# Tuning a minibinder against copper resistance protein C

Copper resistance protein C is a periplasmic copper-binding protein, here from Enterobacterales. The site on it is a patch of loops and strands where a few hydrophobic side chains sit among charged ones.

Target sequence: MKIPAIFPVLVMGLSSFFVSQQAMAHAHLKTAVPADKAELTESPKQLALSFTESLEPSFSKAELKNADGHIIPAGKPALDPKDKATLIVPVSTTLDKGQYEVDWTALSVDGHKTQGKYTFTVK

Starting binder, 88 residues: QSEAERLFEELLEDLMEPFDRFMDEVKKSGSPYSPRARELFRDFMKALAAFLRILPRLFRGSPERLRRAYREFVRRFGRRVIERLREL

Predicted complex (target, then binder):
């Protein structure tokens, strides 16, 4: 098998750079849709988690669990194109009635990692 | 010993996931050029870029710790790359 030309570029890219320091603020969950403890009459099509700081999307995620603790498959996390502090996680399945837990991990652009949990219910 | 070194370990482990997904696809399909393989490689490249941006911030004010972290990253990631290439 031939090694793609991308591998030499990847090796060269490892010689990277000093980045100026910024004030270190941890990303804290500010709001969510569905909101914490929300009671919904319809299954949500996505989770939107808004934080106090801009995120690194490659290291930020939110995991959805049902009341039994089973992980619900979800789509690939991405930032809102208009707001780099908002993480969007598609929900590709229709959720049954019950309580759900969202376990999130946020990495701020300043390199600080935070974690948290919240819940919502589908009636 | 510290929070920075712990986060370095966590991020390095997280970085391996998209790289391994790309290599799994290459192994399965026999080509690094399929649309799926290219998508996975882009995901890995984004993760790598973010990791490299974060690294100097983790070790702010300590050029020696940053140098050690960079060497450790190159050593462990390079080993992983070689290991995965041998599986092809």
């Amino acid at each position: 098998m031939k090694i793609p030309a991308i591998f030499p570029v990847l090796v060269m890219g490892l010689s990277s750079f000093f980045v100026s320091q910024q004030a270190m603020a941890h990303a804290h969950l500010k709001t969510a849709v569905p909101a914490d403890k929300a009671e919904l009459t319809e299954s949500p099509k996505q989770l939107a988690l808004s934080f106090t700081e801009s995120l690194e999307p490659s290291f930020s995620k939110a995991e959805l669990k049902n009341a039994d603790g089973h992980i619900i498959p979800a789509g690939k996390p991405a930032l809102d194109p208009k707001d780099k502090a908002t993480l969007i996680v598609p929900v590709s399945t229709t959720l049954d009635k019950g309580q759900y837990e969202v376990d999130w991990t946020a990495l701020s652009v300043d390199g600080h990692k935070t974690q948290g949990k919240y819940t919502f219910t589908v009636k | 010993q510290s929070e920075a070194e712990r986060l370095f370990e966590e991020l390095l482990e997280d970085l391996m996931e998209p790289f391994d997904r790309f290599m799994d696809e290459v192994k399965k399909s026999g080509s690094p050029y399929s649309p799926r393989a290219r998508e996975l490689f882009r995901d890995f490249m984004k993760a790598l870029a973010a990791f490299l941006r974060i690294l100097p911030r983790l070790f702010r004010g300590s050029p020696e710790r940053l140098r050690r972290a960079y060497r450790e990253f190159v050593r462990r990631f390079g080993r992983r790359v070689i290991e995965r290439l041998r599986e092809l």

Every structure and binding effect here is computed by a predictive model rather than measured.

In the starting complex, binder L11 and D14 on helix 1 and A50, F51 and I54 on helix 2 gather around target F59. Salt bridges join binder E10 and D14 to target K113, binder D43 to target K76, and binder R53 to target E56. Each round mutates the baseline, the best design so far, and mutations carry forward only if the variant ranks above it.

## The binder's loops and the rim near target F59 and G111

Round 1 tries P32L, replacing a loop proline that has no stable contact with the target. The variant is predicted to preserve affinity, so the baseline stays. The leucine rests against target I3 and the pose shifts, but this hydrophobic contact near the target's N-terminus seems to add little.

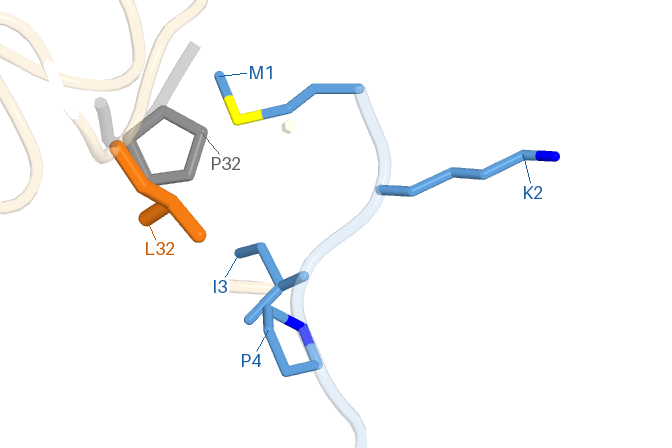
P32L near target M1, K2, I3 and P4, with the old side chain in gray, the new one in orange and target residues in blue. Only one of the repeated predictions is pictured each time, with dashes for its possible hydrogen bonds; only those that persist from model to model count as bonds in the text.

Round 2 makes R60Q at another loop position without a steady partner. In the model, the binder is no more or less sticky toward the target. The glutamine only brushes target Q21 and M24, probably too lightly to matter.

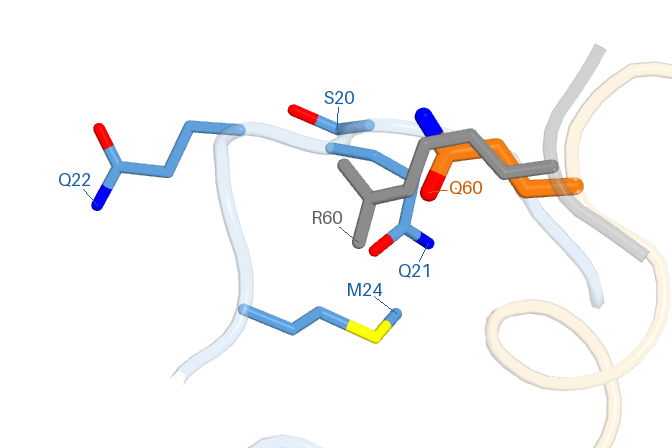
R60Q beside target S20, Q21, Q22 and M24.

Round 3 combines L15S+M45R. Binder L15 on helix 1 grazes target F59, while M45 on helix 2 has no lasting target contact. The pair is predicted to strongly disfavor complex formation, and no reliable pose emerges. Replacing two hydrophobic residues with polar ones may disturb the packing of the helices, though neither mutation can be singled out.

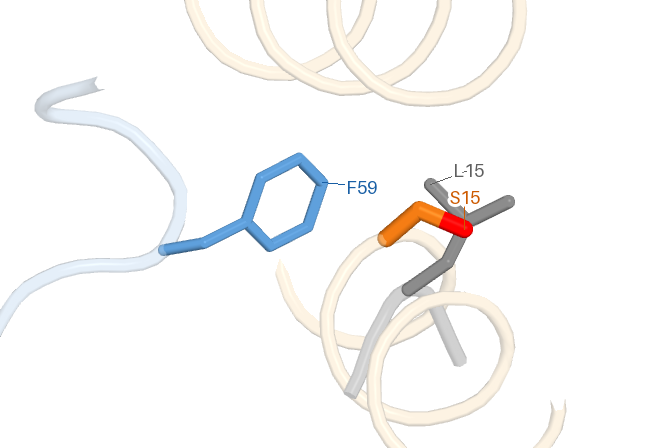
L15S next to target F59.

Round 4 tests L58I on helix 2, where the leucine just reaches target G111. The variant behaves as an improved binder in the model and becomes the baseline. The isoleucine touches G111 just as lightly, but binder I54, one turn away, now packs against target V109 and G111. Moving the side chain's branch closer to the backbone may help its neighbor settle onto the target.

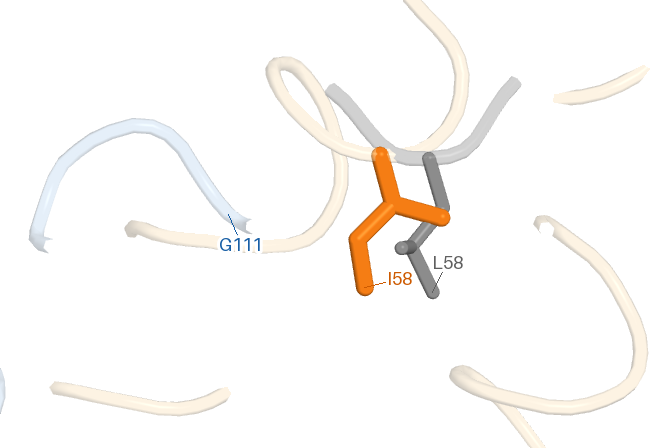
L58I next to target G111.

Round 5 makes L15F, enlarging the helix 1 leucine that skims target F59. The prediction marks it as affinity-lowering. The phenylalanine does pack against F59, so the contacts alone do not explain the loss. Perhaps the rigid ring fits less comfortably among the binder residues already there.

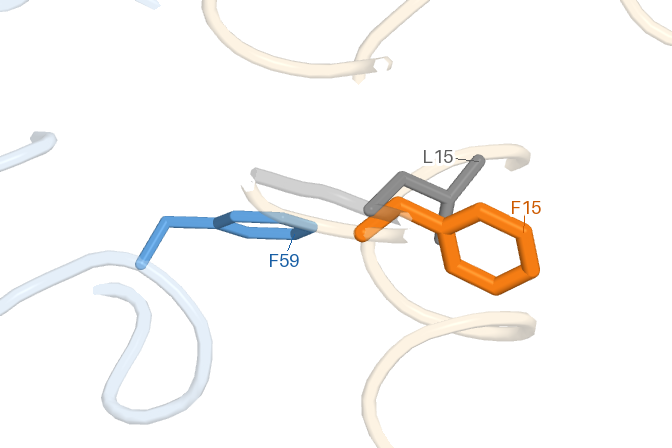
L15F alongside target F59.

## Helix 3, then the surface from target L107 to K113

Round 6 tries L85F on helix 3, where the leucine lies against target I3. The modelled binder is about as sticky as the baseline. The phenylalanine keeps no steady target contact and the pose shifts, again suggesting that touching I3 is worth little.

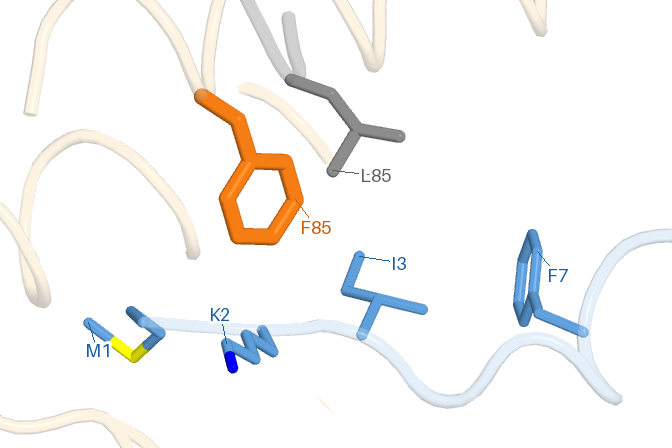
L85F with target M1, K2, I3 and F7.

Round 7 introduces L7N on helix 1, where the leucine packs against target K113. The mutation is expected to disfavor complex formation. The asparagine merely grazes target G111 and H112. Binder E10 loses its salt bridge to K113, and binder L11 and F51 lose their packing on target L107 and F59, respectively, although binder R57 gains a salt bridge to target D110. Lysine has a long hydrocarbon stem, and a leucine resting on it plausibly steadies this end of the interface.

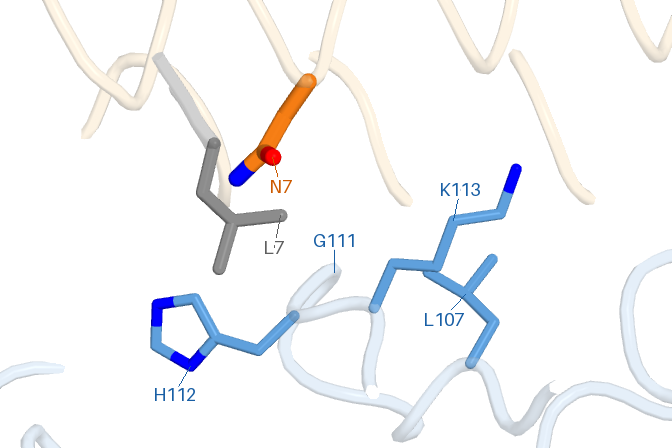
L7N near target L107, G111, H112 and K113.

Round 8 makes I54N on helix 2, whose isoleucine nestles among target E56, L107, V109 and G111. In the model, the variant behaves as a severely compromised binder and cannot be placed with confidence. Asparagine is similar in size, but its amide needs hydrogen-bond partners, which the side chains of target L107 and V109 cannot supply. The cost of burying it is a likely cause.

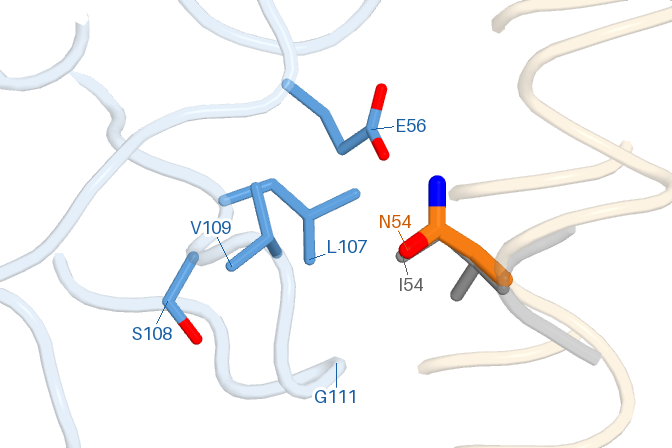
I54N, laid onto the earlier design's pose, among target E56, L107, V109 and G111.

Round 9 pairs L7S+R57K. Binder L7 leans on target K113, while R57 on helix 2 packs against target V109 and D110 and hydrogen-bonds to the V109 backbone. The pair is predicted to lower affinity. The lysine keeps the hydrogen bond and the D110 contact, but the serine finds no steady partner. Binder L11 also lets go of target L107, and binder I54 of target V109 and G111. The resemblance to L7N casts suspicion on the serine, though this round alone cannot separate the two.

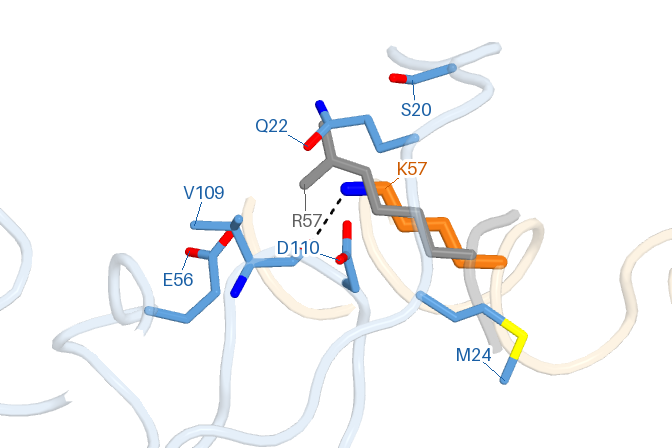
R57K with nearby target residues, including E56, V109 and D110.

Round 10 tests F19Y+L48Y. Binder F19 on helix 1 touches target F7, and binder L48 on helix 2 touches target L10, both in the target's hydrophobic N-terminal stretch. The pair renders the modelled binder less sticky. Y19 stays on target F7 and Y48 moves to target V9. Elsewhere, binder I54 loses target V109, and binder R57 gains a salt bridge to target D110. The added hydroxyls may suit these oily surroundings poorly, but either mutation could be responsible.

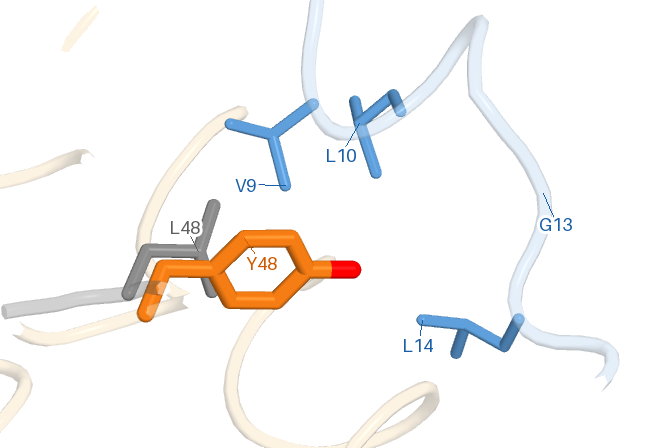
L48Y beside target V9, L10, G13 and L14.

Round 11 returns to the leucine that rests on target K113, with L7H. This is predicted to disfavor complex formation. The histidine hydrogen-bonds to the backbone of target G111, and binder I54 picks up target F59 while losing V109. Binder L11 comes off target L107, as it does in all three variants with a polar residue at position 7. A new hydrogen bond apparently cannot replace the leucine's packing.

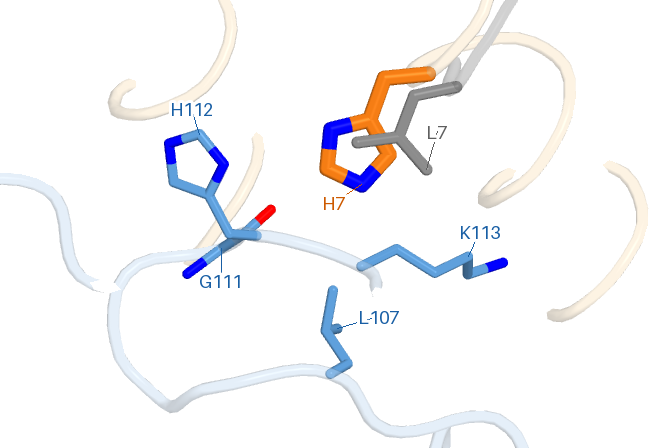
L7H near target L107, G111, H112 and K113.

## Target K76 and the outskirts of the interface

Round 12 makes D43E, lengthening the helix 2 acid that forms a salt bridge with target K76. The variant is modelled as equivalent to the baseline and is not kept. The glutamate retains the bridge and adds packing against K76 as the pose shifts. A flexible lysine can probably meet either acid.

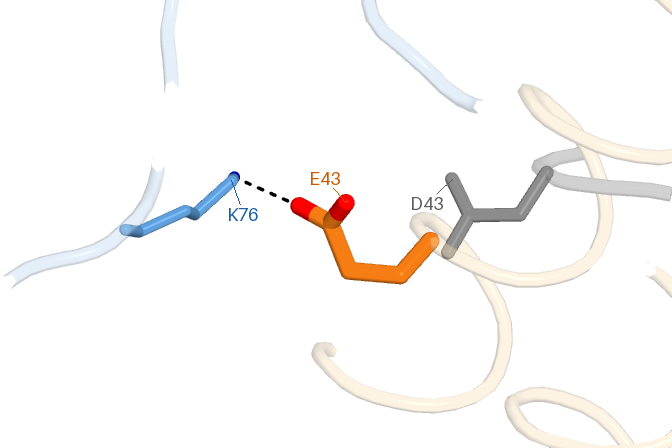
D43E next to target K76.

Round 13 tries Y70I on helix 3, at a tyrosine with no consistent target contact. The prediction classes it as affinity-preserving. The isoleucine does not engage the target either, which fits a position outside the binding surface.

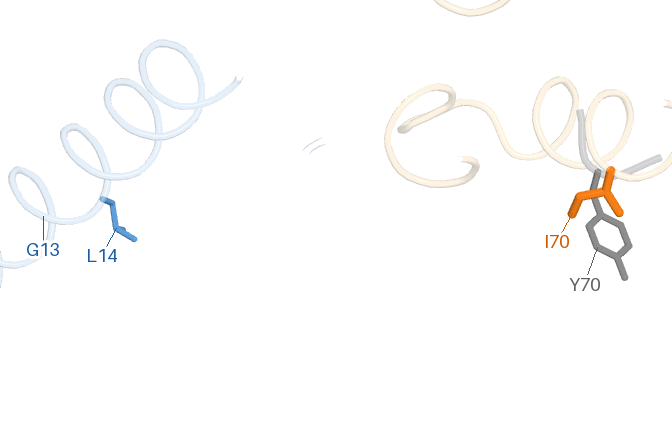
Y70I with target G13 and L14.

Round 14 combines D43E+I54V, changing both the partner of target K76 and the isoleucine that sits among target E56, L107, V109 and G111. Predicted stickiness is about the same, so neither mutation is kept. The glutamate again bridges to K76 and packs against it, while the smaller valine holds only E56 and L107. Since D43E alone is neutral, valine appears tolerable here, probably because it remains hydrophobic where asparagine does not.

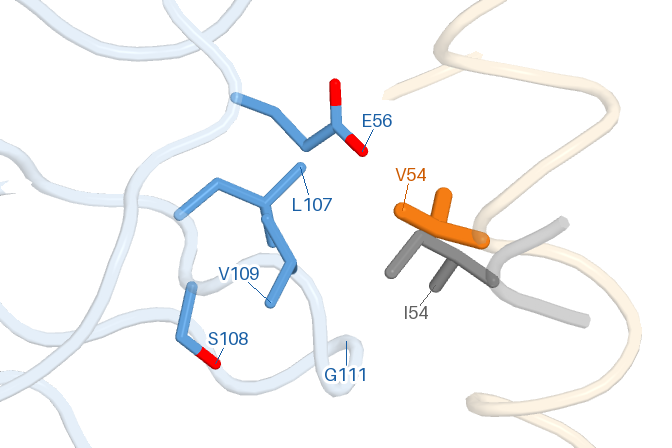
I54V among target E56, L107, S108, V109 and G111.

Round 15 tests F44L on helix 2, where the ring lies against target L10. Complex formation is expected to be unaffected. The leucine loses that contact, suggesting that this link to the N-terminal stretch is dispensable.

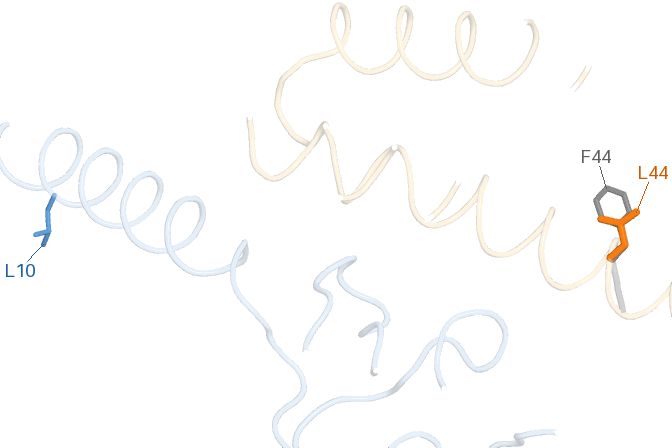
F44L next to target L10.

Round 16 makes L88E at the binder's C-terminus, which has no stable target contact. In the model, the variant binds on a par with the baseline. The glutamate also finds no partner, and its charge probably just faces water.

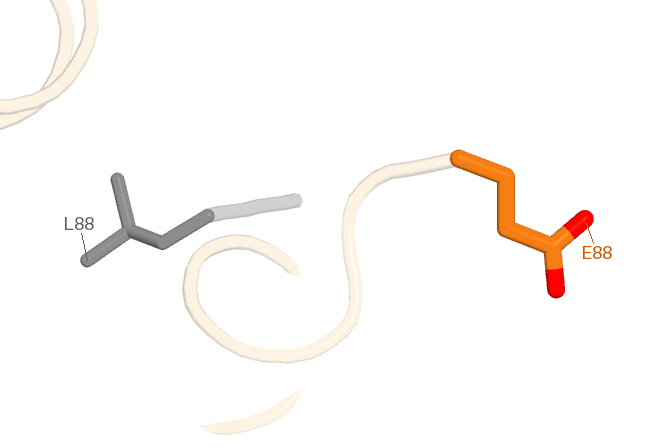
L88E, with the old binder laid onto the new pose and no target residue close enough to draw.

## The target loops around D110 and S58

Round 17 tries R57K alone, on a baseline that still carries only L58I. The arginine contacts target V109 and D110 and donates a hydrogen bond to the V109 backbone. The variant is predicted to enhance affinity and becomes the baseline. The lysine retains the hydrogen bond and the D110 packing, gives up its packing on V109, and the pose shifts. Its smaller charged tip may fit this loop more easily. The result also points to L7S as the liability in round 9.

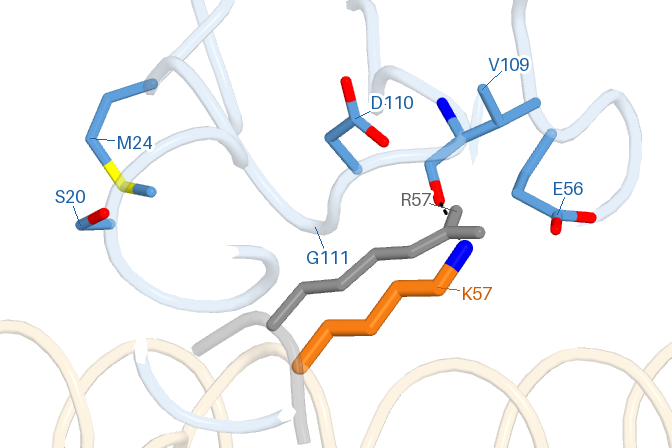
R57K beside target residues including E56, V109, D110 and G111.

Round 18 pairs A47E+R60Y. Binder A47 on helix 2 lightly touches target S58 and F59, and in the current baseline binder R60 hydrogen-bonds to target H112 and the backbone of target D110. The pair makes the binder far less sticky in the prediction, leaving no trustworthy pose. Glutamate may force bulk and charge into a space suited to alanine, or tyrosine may fail to replace the arginine's hydrogen bonds. The two effects cannot be separated.

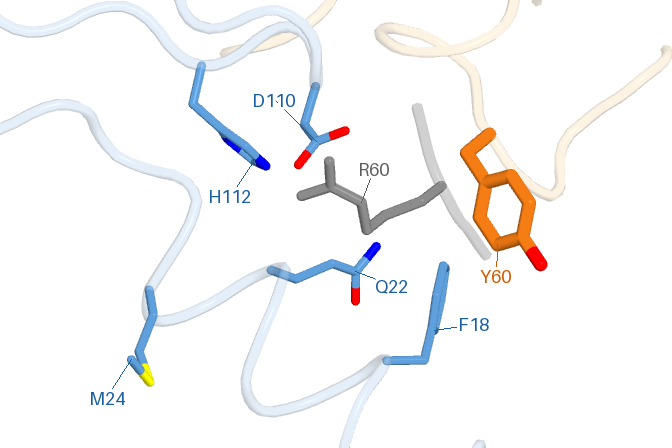
R60Y near target F18, Q22, M24, D110 and H112.

Round 19 combines P18I+I54V. Binder P18 on helix 1 has no steady target contact, while I54 packs against target E56, L107 and G111. The pair is predicted to favor complex formation, and both mutations are kept. I18 brushes target S58, V54 holds E56 and L107, and binder K57 gains a salt bridge to target D110. Proline interrupts a helix's backbone hydrogen bonds, so replacing it may steady helix 1. That would fit the apparent neutrality of I54V in round 14, but P18I is not tested alone, so the credit belongs to the pair.

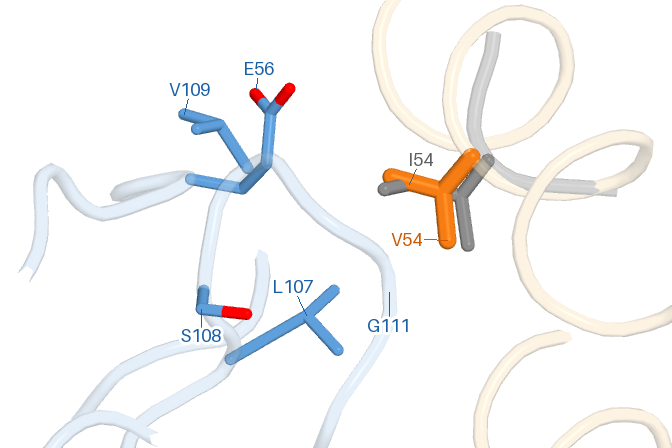
I54V with target E56, L107, S108, V109 and G111.

## The interface as a whole

The best design in the series carries P18I+I54V+R57K+L58I. Its predicted binding ranks far above the start's, and its interface is modelled with confidence.

Its sequence: QSEAERLFEELLEDLMEIFDRFMDEVKKSGSPYSPRARELFRDFMKALAAFLRVLPKIFRGSPERLRRAYREFVRRFGRRVIERLREL

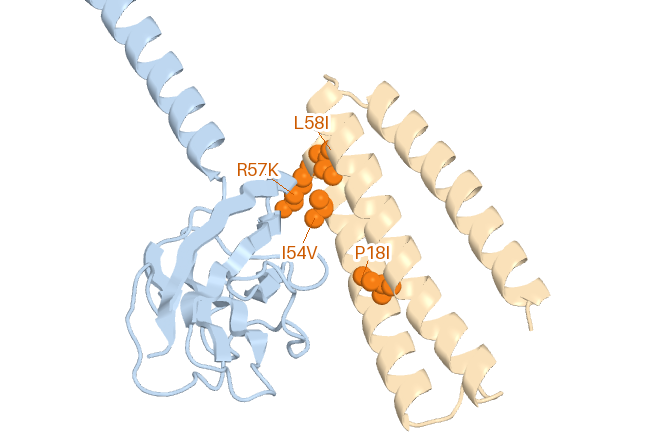
The whole final complex, with the target in pale blue, the binder in pale orange and the side chains that differ from the start as orange spheres.

The predictions favor a largely hydrophobic center. Binder L11, D14, A50 and F51 surround target F59, and binder L11 and V54 cover target L107. Of these positions only 54 is varied, and it accepts isoleucine or valine. One turn along, isoleucine is preferred to leucine at 58. On helix 1, the model favors leucine at 7 against the stem of target K113, and leucine at 15 over a bulkier ring. The best design also has isoleucine in place of proline at 18.

Around that center, the favored design matches charges: binder E10 with target K113, binder E39 and D43 with target K76, binder R53 with target E56, and binder K57 with target D110. Either acid serves at 43, while lysine outranks arginine at 57. Binder K57 and R60 also hydrogen-bond to the target backbone at V109 and D110, respectively.

The predictions argue against polar residues at binder position 7, asparagine at 54, and the combinations L15S+M45R, F19Y+L48Y and A47E+R60Y. They show no reward for new contacts with the target's N-terminal stretch. An extra hydrogen bond or salt bridge is not enough either: the variants that gain one while losing packing on target L107 or V109 are all predicted to bind less well.